# Designing a minibinder against a Myxococcia sterol-binding protein

A methionine, with its flexible, greasy side chain, sits on a helix at the heart of this site on a sterol-binding protein from Myxococcia. Facing it are two helices of a 72-residue minibinder. Every structure and binding outcome here is a computer prediction, not a measurement.

Target sequence: MSEVKSTFEQIQERFDAGADLGDLAAVYVFKLGDDAGDWTLRIADGKGSVEEGAAEDGTCTINVSAENFVNMVSKKANPQMLFMTGKLKVTGNMGQALKLQKVLG

Starting binder: SEEEEEEFYDYFFDLMLEASKQLSPGDQNEAFAIGAARARQLNADPGLTLAQKKAKLKQAVPKVVRRILARN

Predicted starting complex, target first:
């Protein structure tokens, strides 16, 4: 099982277990590169779901390598630092991007 | 040091979020991108202390926002 798929499964498990997402409403699209593909986190009404593929209704698109994505979720990398060093790029809603650490756990 | 760098960038995010909160989402994204480039330049300057970097950033952030607003 790829590290990326396992990481998204862990995120889904957190969502299913009742992770506190507050009043966030967002459709995050993660573009991780050729091998890892695109993934969508859909969050509304205190609930979240993970989908493989890039949703066309994405509100916040995150371009980041698969390695840095896995490191963000495992708390080995800080999303803000990745942004400041050019390793993470945001298209769309920056306010939603700023809440990314809360979403990823 | 990495601790000082992280503190400086946290300060940048606090400043820019407050200064850009009235901008449209697209303009806010651009303000963060332009401001981040400025913050990186300041962070790389070996002649500046952390306090000096923060002071220069505090003056620069509102200017970035004003420039974007002036473009309409």

Each variant is compared with the template, the best design so far. Replacements are always in the binder; residues numbered above 72 are the target's.

## 1. p.Asp10Asn

Asp10, on the binder's first helix, grazes the target's Gln80. Does removing its charge matter?

Result: The replacement is predicted to be harmless, and the template stays. Asn10 makes the same marginal contact.

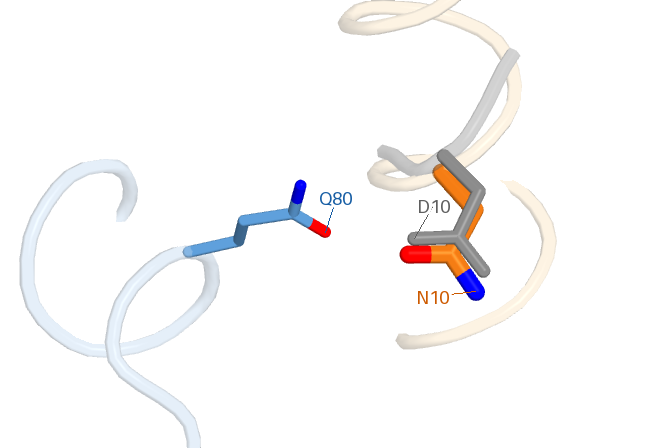
p.Asp10Asn near Gln80, with the old side chain gray, the new one orange and target residues blue. Dashes in these pictures mark polar contacts in a single prediction; the text follows the consensus of the predictions, so the two can differ.

## 2. p.Glu6Asp + p.Phe13Tyr + p.Asn29Asp

Glu6 brushes Asn78 and Met81, Phe13 rests against Gln80, Phe83, Met84 and Leu98, and second-helix Asn29 hydrogen-bonds to the backbone of Val90 and Gly92. What do three conservative replacements do together?

Result: The variant falls far behind in the prediction. It has no reliable bound arrangement, and no single replacement can be blamed.

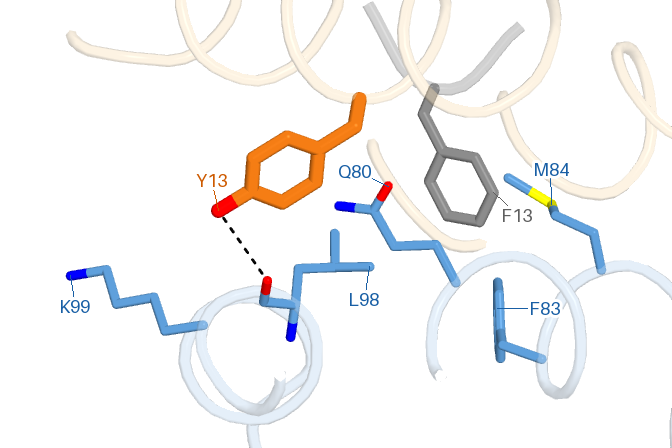
p.Phe13Tyr with Gln80, Phe83, Met84 and Leu98.

## 3. p.Glu2Tyr + p.Asp10Asn + p.Pro25Ser

Glu2, on the first helix, has no steady partner; Asp10 skims Gln80, and second-helix Pro25 skims Gly92. What happens when these peripheral positions change?

Result: The set is predicted to be helpful and becomes the template. Tyr2 lies against Met81, while Asn10 and Ser25 hydrogen-bond to the loop residues Asn78 and Asn93, respectively. Glu6, Asn29 and Phe32 also gain contacts. Asn10 alone was neutral, and this variant cannot apportion the credit.

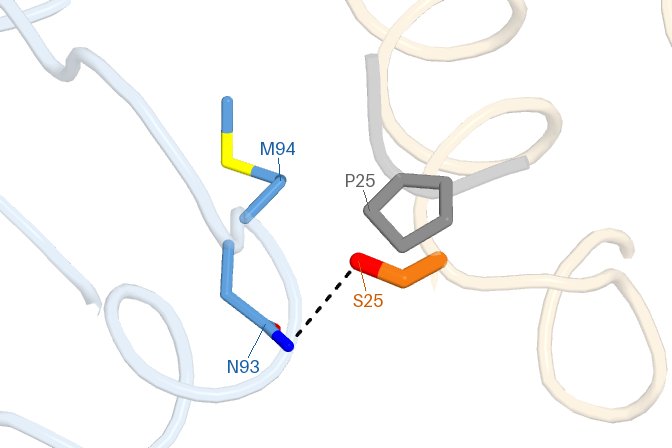
p.Pro25Ser beside Asn93 and Met94.

## 4. p.Ser25Glu

Ser25 hydrogen-bonds to Asn93. How does a longer, charged side chain compare?

Result: The prediction is about level, so Ser25 stays. Glu25 leans on Asn93 and bonds to its backbone, while Asn29 loses packing against Met94. Either polar residue seems acceptable here.

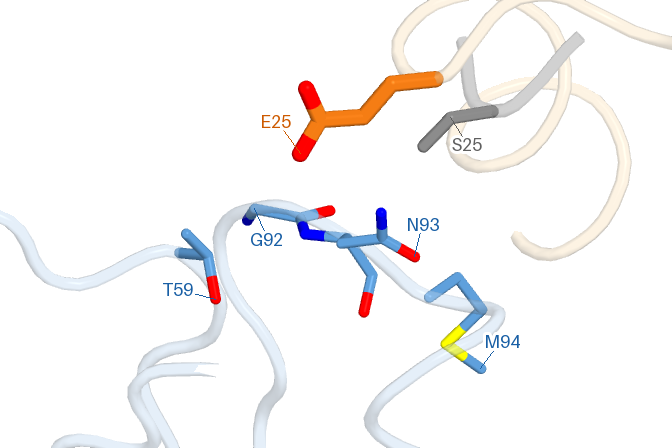
p.Ser25Glu beside Gly92, Asn93 and Met94.

## 5. p.Arg40Met

Arg40, on the second helix, lies against Met84 and hydrogen-bonds to its backbone. What does a nonpolar chain do here?

Result: It is predicted to be very harmful. Met40 still touches Met84 but cannot supply the hydrogen bond, which probably anchors this end of the interface. Tyr2, Asn10 and Asn29 lose contacts too, though Leu17 and Gln28 gain some.

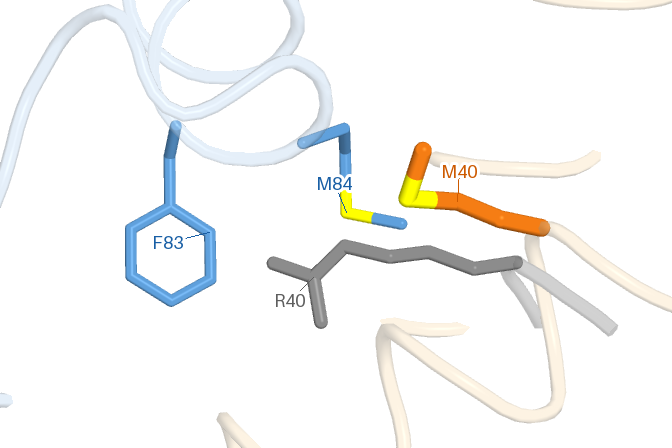
p.Arg40Met beside Phe83 and Met84.

## 6. p.Tyr9Phe

First-helix Tyr9 covers Met81 and Met84. Does its hydroxyl count?

Result: Phenylalanine comes out behind in the prediction. The ring keeps both methionines, so its own contacts don't explain the drop. Elsewhere, Asn10 loses its bond to Asn78 and Leu17 settles against Leu98.

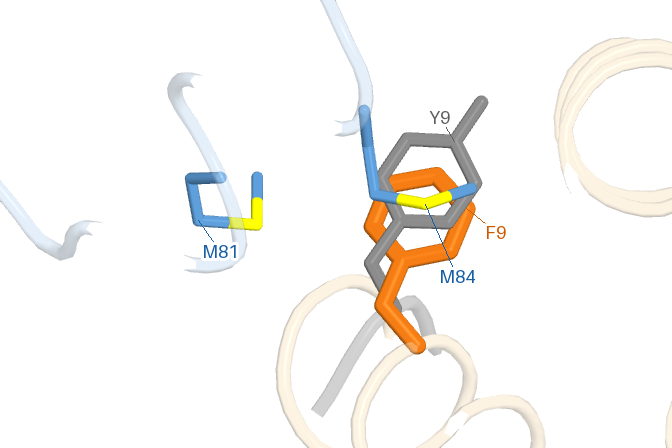
p.Tyr9Phe with Met81 and Met84.

## 7. p.Phe13Tyr

Phe13 sits among Gln80, Phe83, Met84 and Leu98. What does an added hydroxyl do on its own?

Result: The prediction marks it as severely harmful. Tyr13 trades Met84 for Met94, and Asn10 and Asn29 lose hydrogen bonds. A polar tip probably fits poorly in this greasy patch, and could have contributed to variant 2's decline.

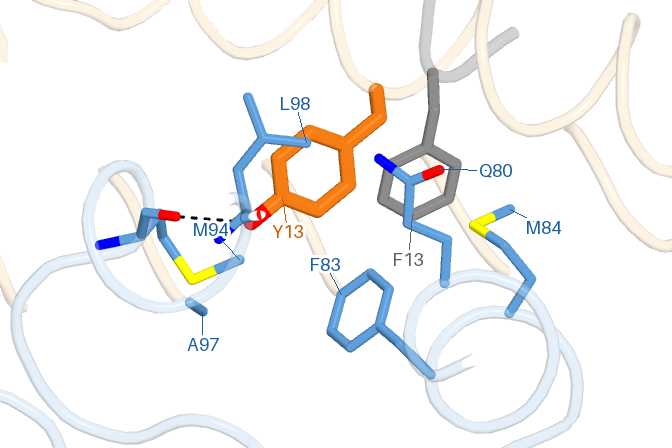
p.Phe13Tyr among Gln80, Phe83, Met84, Met94 and Leu98.

## 8. p.Ala39Met

Ala39, on the second helix, only just reaches Met84. What comes of a longer hydrophobic chain?

Result: This variant lands far behind in the prediction, with no dependable docking. There may be too little room for methionine.

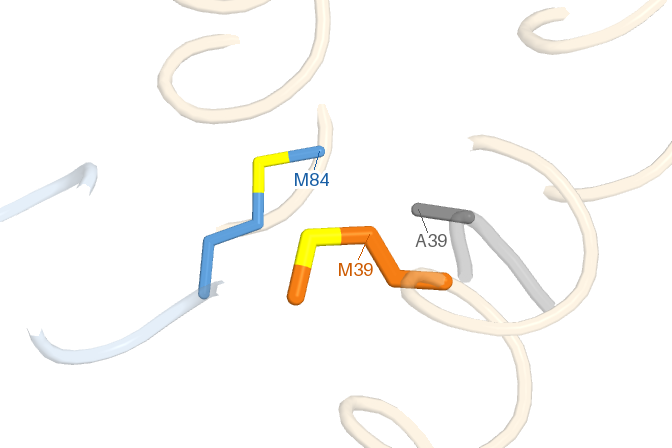
p.Ala39Met near Met84.

## 9. p.Phe12Leu

First-helix Phe12 presses on Met84. Can leucine stand in for the ring?

Result: The replacement is predicted to be highly harmful, leaving the binder's placement uncertain. The broad ring may be needed to enclose Met84 or to brace the binder's helices.

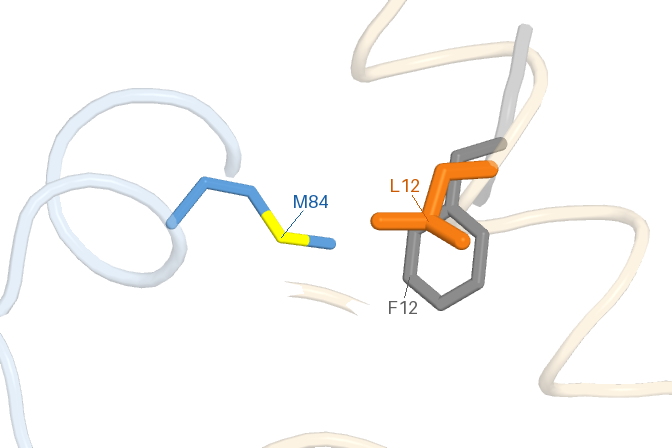
p.Phe12Leu beside Met84.

## 10. p.Leu17Lys

In the template, first-helix Leu17 makes only glancing contact with Leu98. How does lysine fare opposite a hydrophobic residue?

Result: Lysine comes out ahead in the prediction and joins the template. It rests on Leu98, plausibly using its long hydrocarbon stem while the charged tip stays in water.

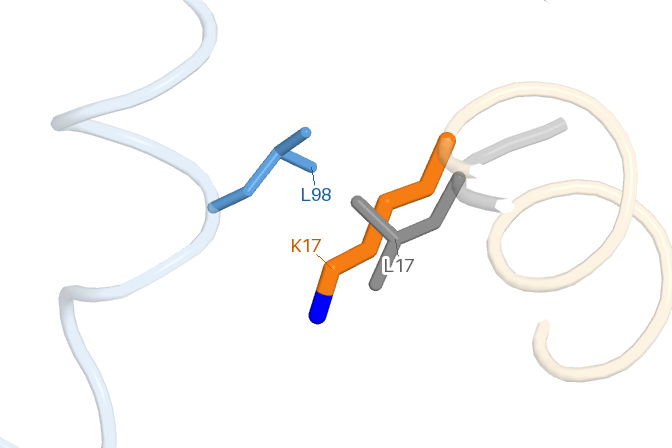
p.Leu17Lys beside Leu98.

## 11. p.Tyr2Ile

Tyr2 lies against Met81. Will a branched aliphatic residue serve as well?

Result: Isoleucine is predicted to be harmful. Like the original glutamate, it finds no steady partner, suggesting that tyrosine's reach and flat face matter.

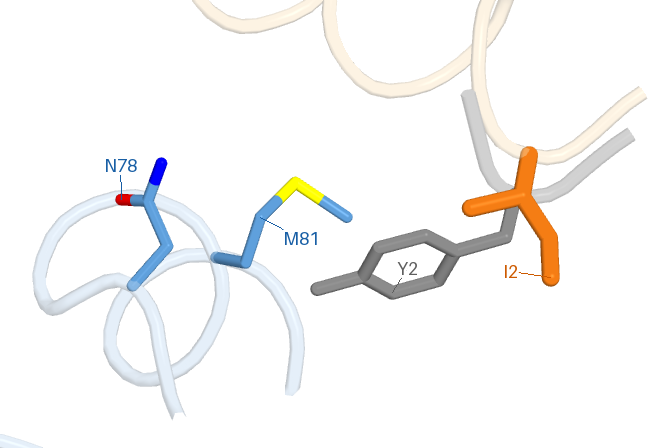
p.Tyr2Ile near Asn78 and Met81.

## 12. p.Glu5Asp + p.Phe12Thr + p.Phe32Arg

First-helix Glu5 touches Met81, Phe12 touches Met84, and second-helix Phe32 covers Met94 and Leu98. What follows from a shorter acid and two polar replacements?

Result: The prediction puts this variant far behind, without a trustworthy complex. Losing aromatic packing is a plausible cause, as in variant 9, but the effects cannot be separated.

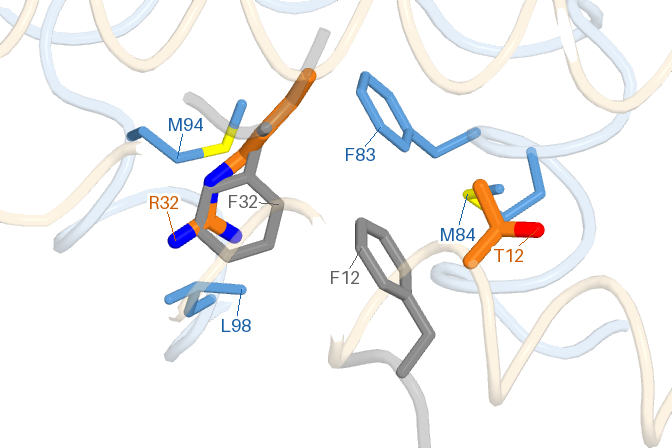
p.Phe32Arg and p.Phe12Thr with Phe83, Met84, Met94 and Leu98.

## 13. p.Glu6Ala

Glu6, on the first helix, now hydrogen-bonds to Asn78 and lies along it and Met81. How does helix-friendly alanine compare?

Result: Trimming the side chain is predicted to be harmful. Ala6 merely brushes Met81, and the lost bond and packing probably account for the decline.

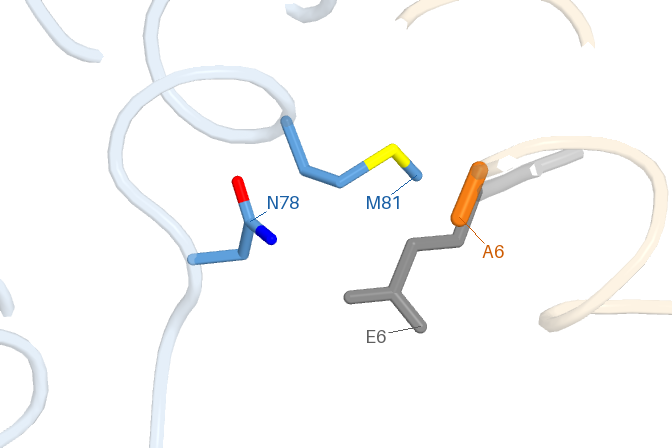
p.Glu6Ala near Asn78 and Met81.

## 14. p.Tyr2Leu + p.Gln28Val + p.Asn29Tyr

Tyr2 contacts Met81. On the second helix, Gln28 touches Met94 and bonds to the Gly95 backbone, while Asn29 bonds to the Gly92 backbone. What does a more hydrophobic set bring?

Result: Together they are predicted to be very harmful. Leu2 has no steady contact, Val28 keeps Met94, and Tyr29 meets Val90 and Met94. The backbone bonds vanish, though any of the replacements could be responsible.

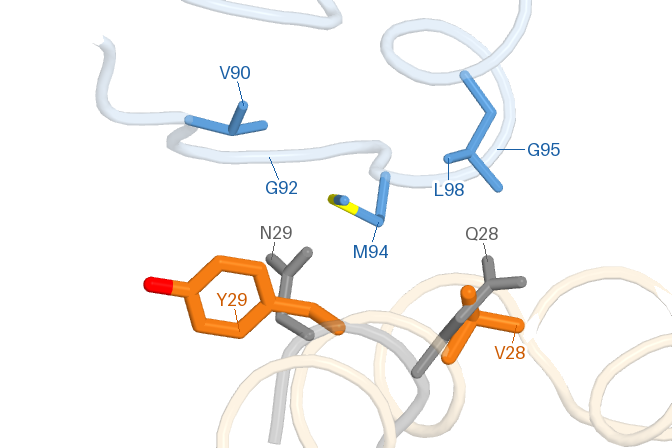
p.Asn29Tyr and p.Gln28Val with Val90, Gly92, Met94, Gly95 and Leu98.

## 15. p.Gln28Phe

Gln28 still touches Met94 and bonds to the Gly95 backbone. How does a ring compare with that amide?

Result: Phenylalanine is predicted to be helpful and enters the template. It spreads over Met94, Gly95 and Leu98, and Phe32 gains Phe83. Glycine's lack of a side chain likely lets the ring lie close, outweighing the lost bond.

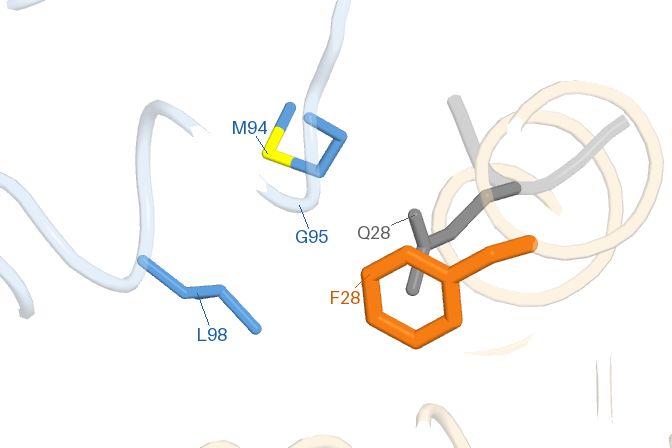
p.Gln28Phe with Met94, Gly95 and Leu98.

## 16. p.Asn29Ile

Asn29 hydrogen-bonds to the backbone of Gly92 and Met94. Does the same trade of amide for hydrophobe work next door?

Result: Here the variant comes out far behind in the prediction. Ile29 scarcely reaches either residue, and its side chain cannot hydrogen-bond. The exposed backbone seems to need an amide, consistent with the aspartate and tyrosine variants, although those carried other replacements.

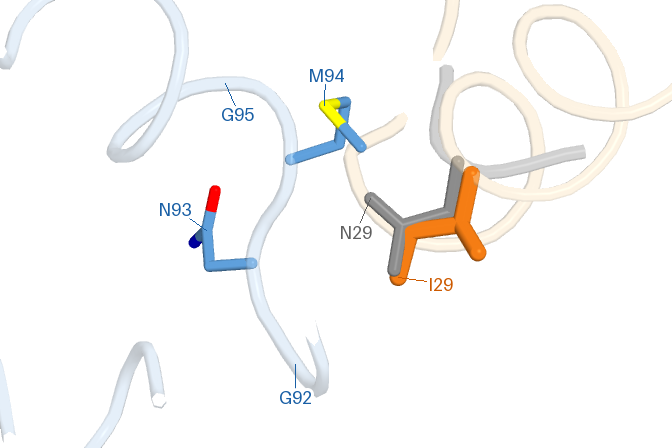
p.Asn29Ile beside Gly92, Asn93, Met94 and Gly95.

## 17. p.Glu5Lys

Glu5 rests on Met81. What does reversing its charge do?

Result: The reversal is predicted to be harmful. Lys5 still meets Met81, so the contacts leave the loss unexplained.

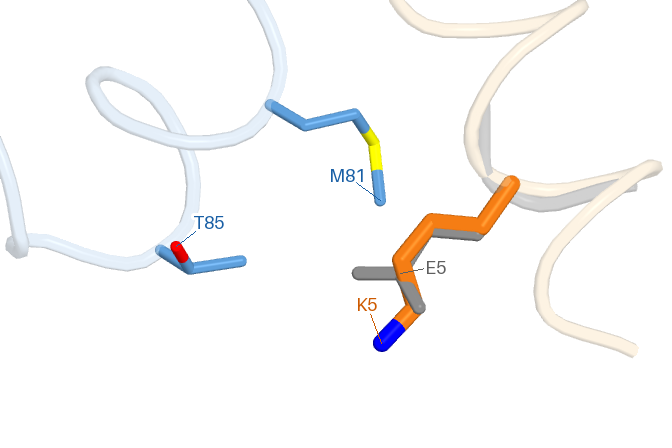
p.Glu5Lys near Met81 and Thr85.

## 18. p.Ala36Gln

Second-helix Ala36 sits against Met84. What does a larger, polar residue do there?

Result: Glutamine trails in the prediction. It reaches Phe83 as well as Met84, but probably crowds an amide into a snug, nonpolar spot.

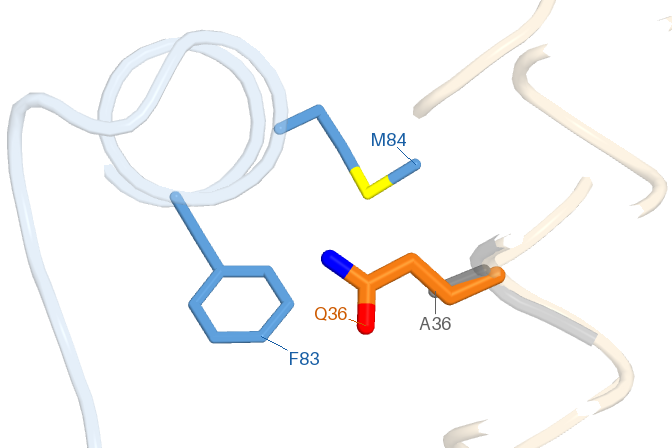
p.Ala36Gln beside Phe83 and Met84.

## What this target wants

The best design is variant 15, carrying p.Glu2Tyr + p.Asp10Asn + p.Leu17Lys + p.Pro25Ser + p.Gln28Phe. It comes out far ahead of the start in the prediction, with a confidently modelled interface.

Final binder: SYEEEEEFYNYFFDLMKEASKQLSSGDFNEAFAIGAARARQLNADPGLTLAQKKAKLKQAVPKVVRRILARN

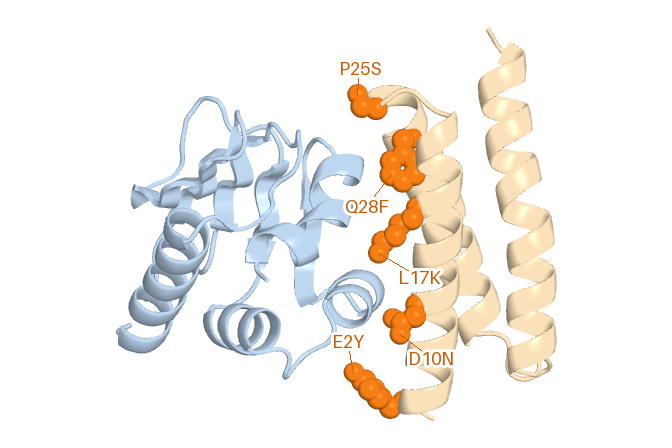
The final complex, target pale blue and binder pale orange, with side chains that differ from the start as orange spheres.

The predictions favor aromatic cover for the target's hydrophobic patch: binder Tyr2 and Tyr9 on Met81, Tyr9, Phe12 and Phe13 around Met84, and Phe28 and Phe32 over Met94 and Leu98, with Lys17 alongside. They favor small residues at binder positions 36 and 39, close to Met84.

Around that core, they favor polar anchors: Arg40 to the backbone of Phe83 and Met84, Asn29 to that of Gly92 and Met94, and Glu6, joined by Asn10, to Asn78. Position 25 accepts serine or glutamate.

They disfavor aliphatic replacements for the rings at 2 and 12, adding a hydroxyl at 13 or removing it at 9, lysine at 5, bulk at 36 or 39, and nonpolar side chains in place of the anchors at 6, 29 and 40.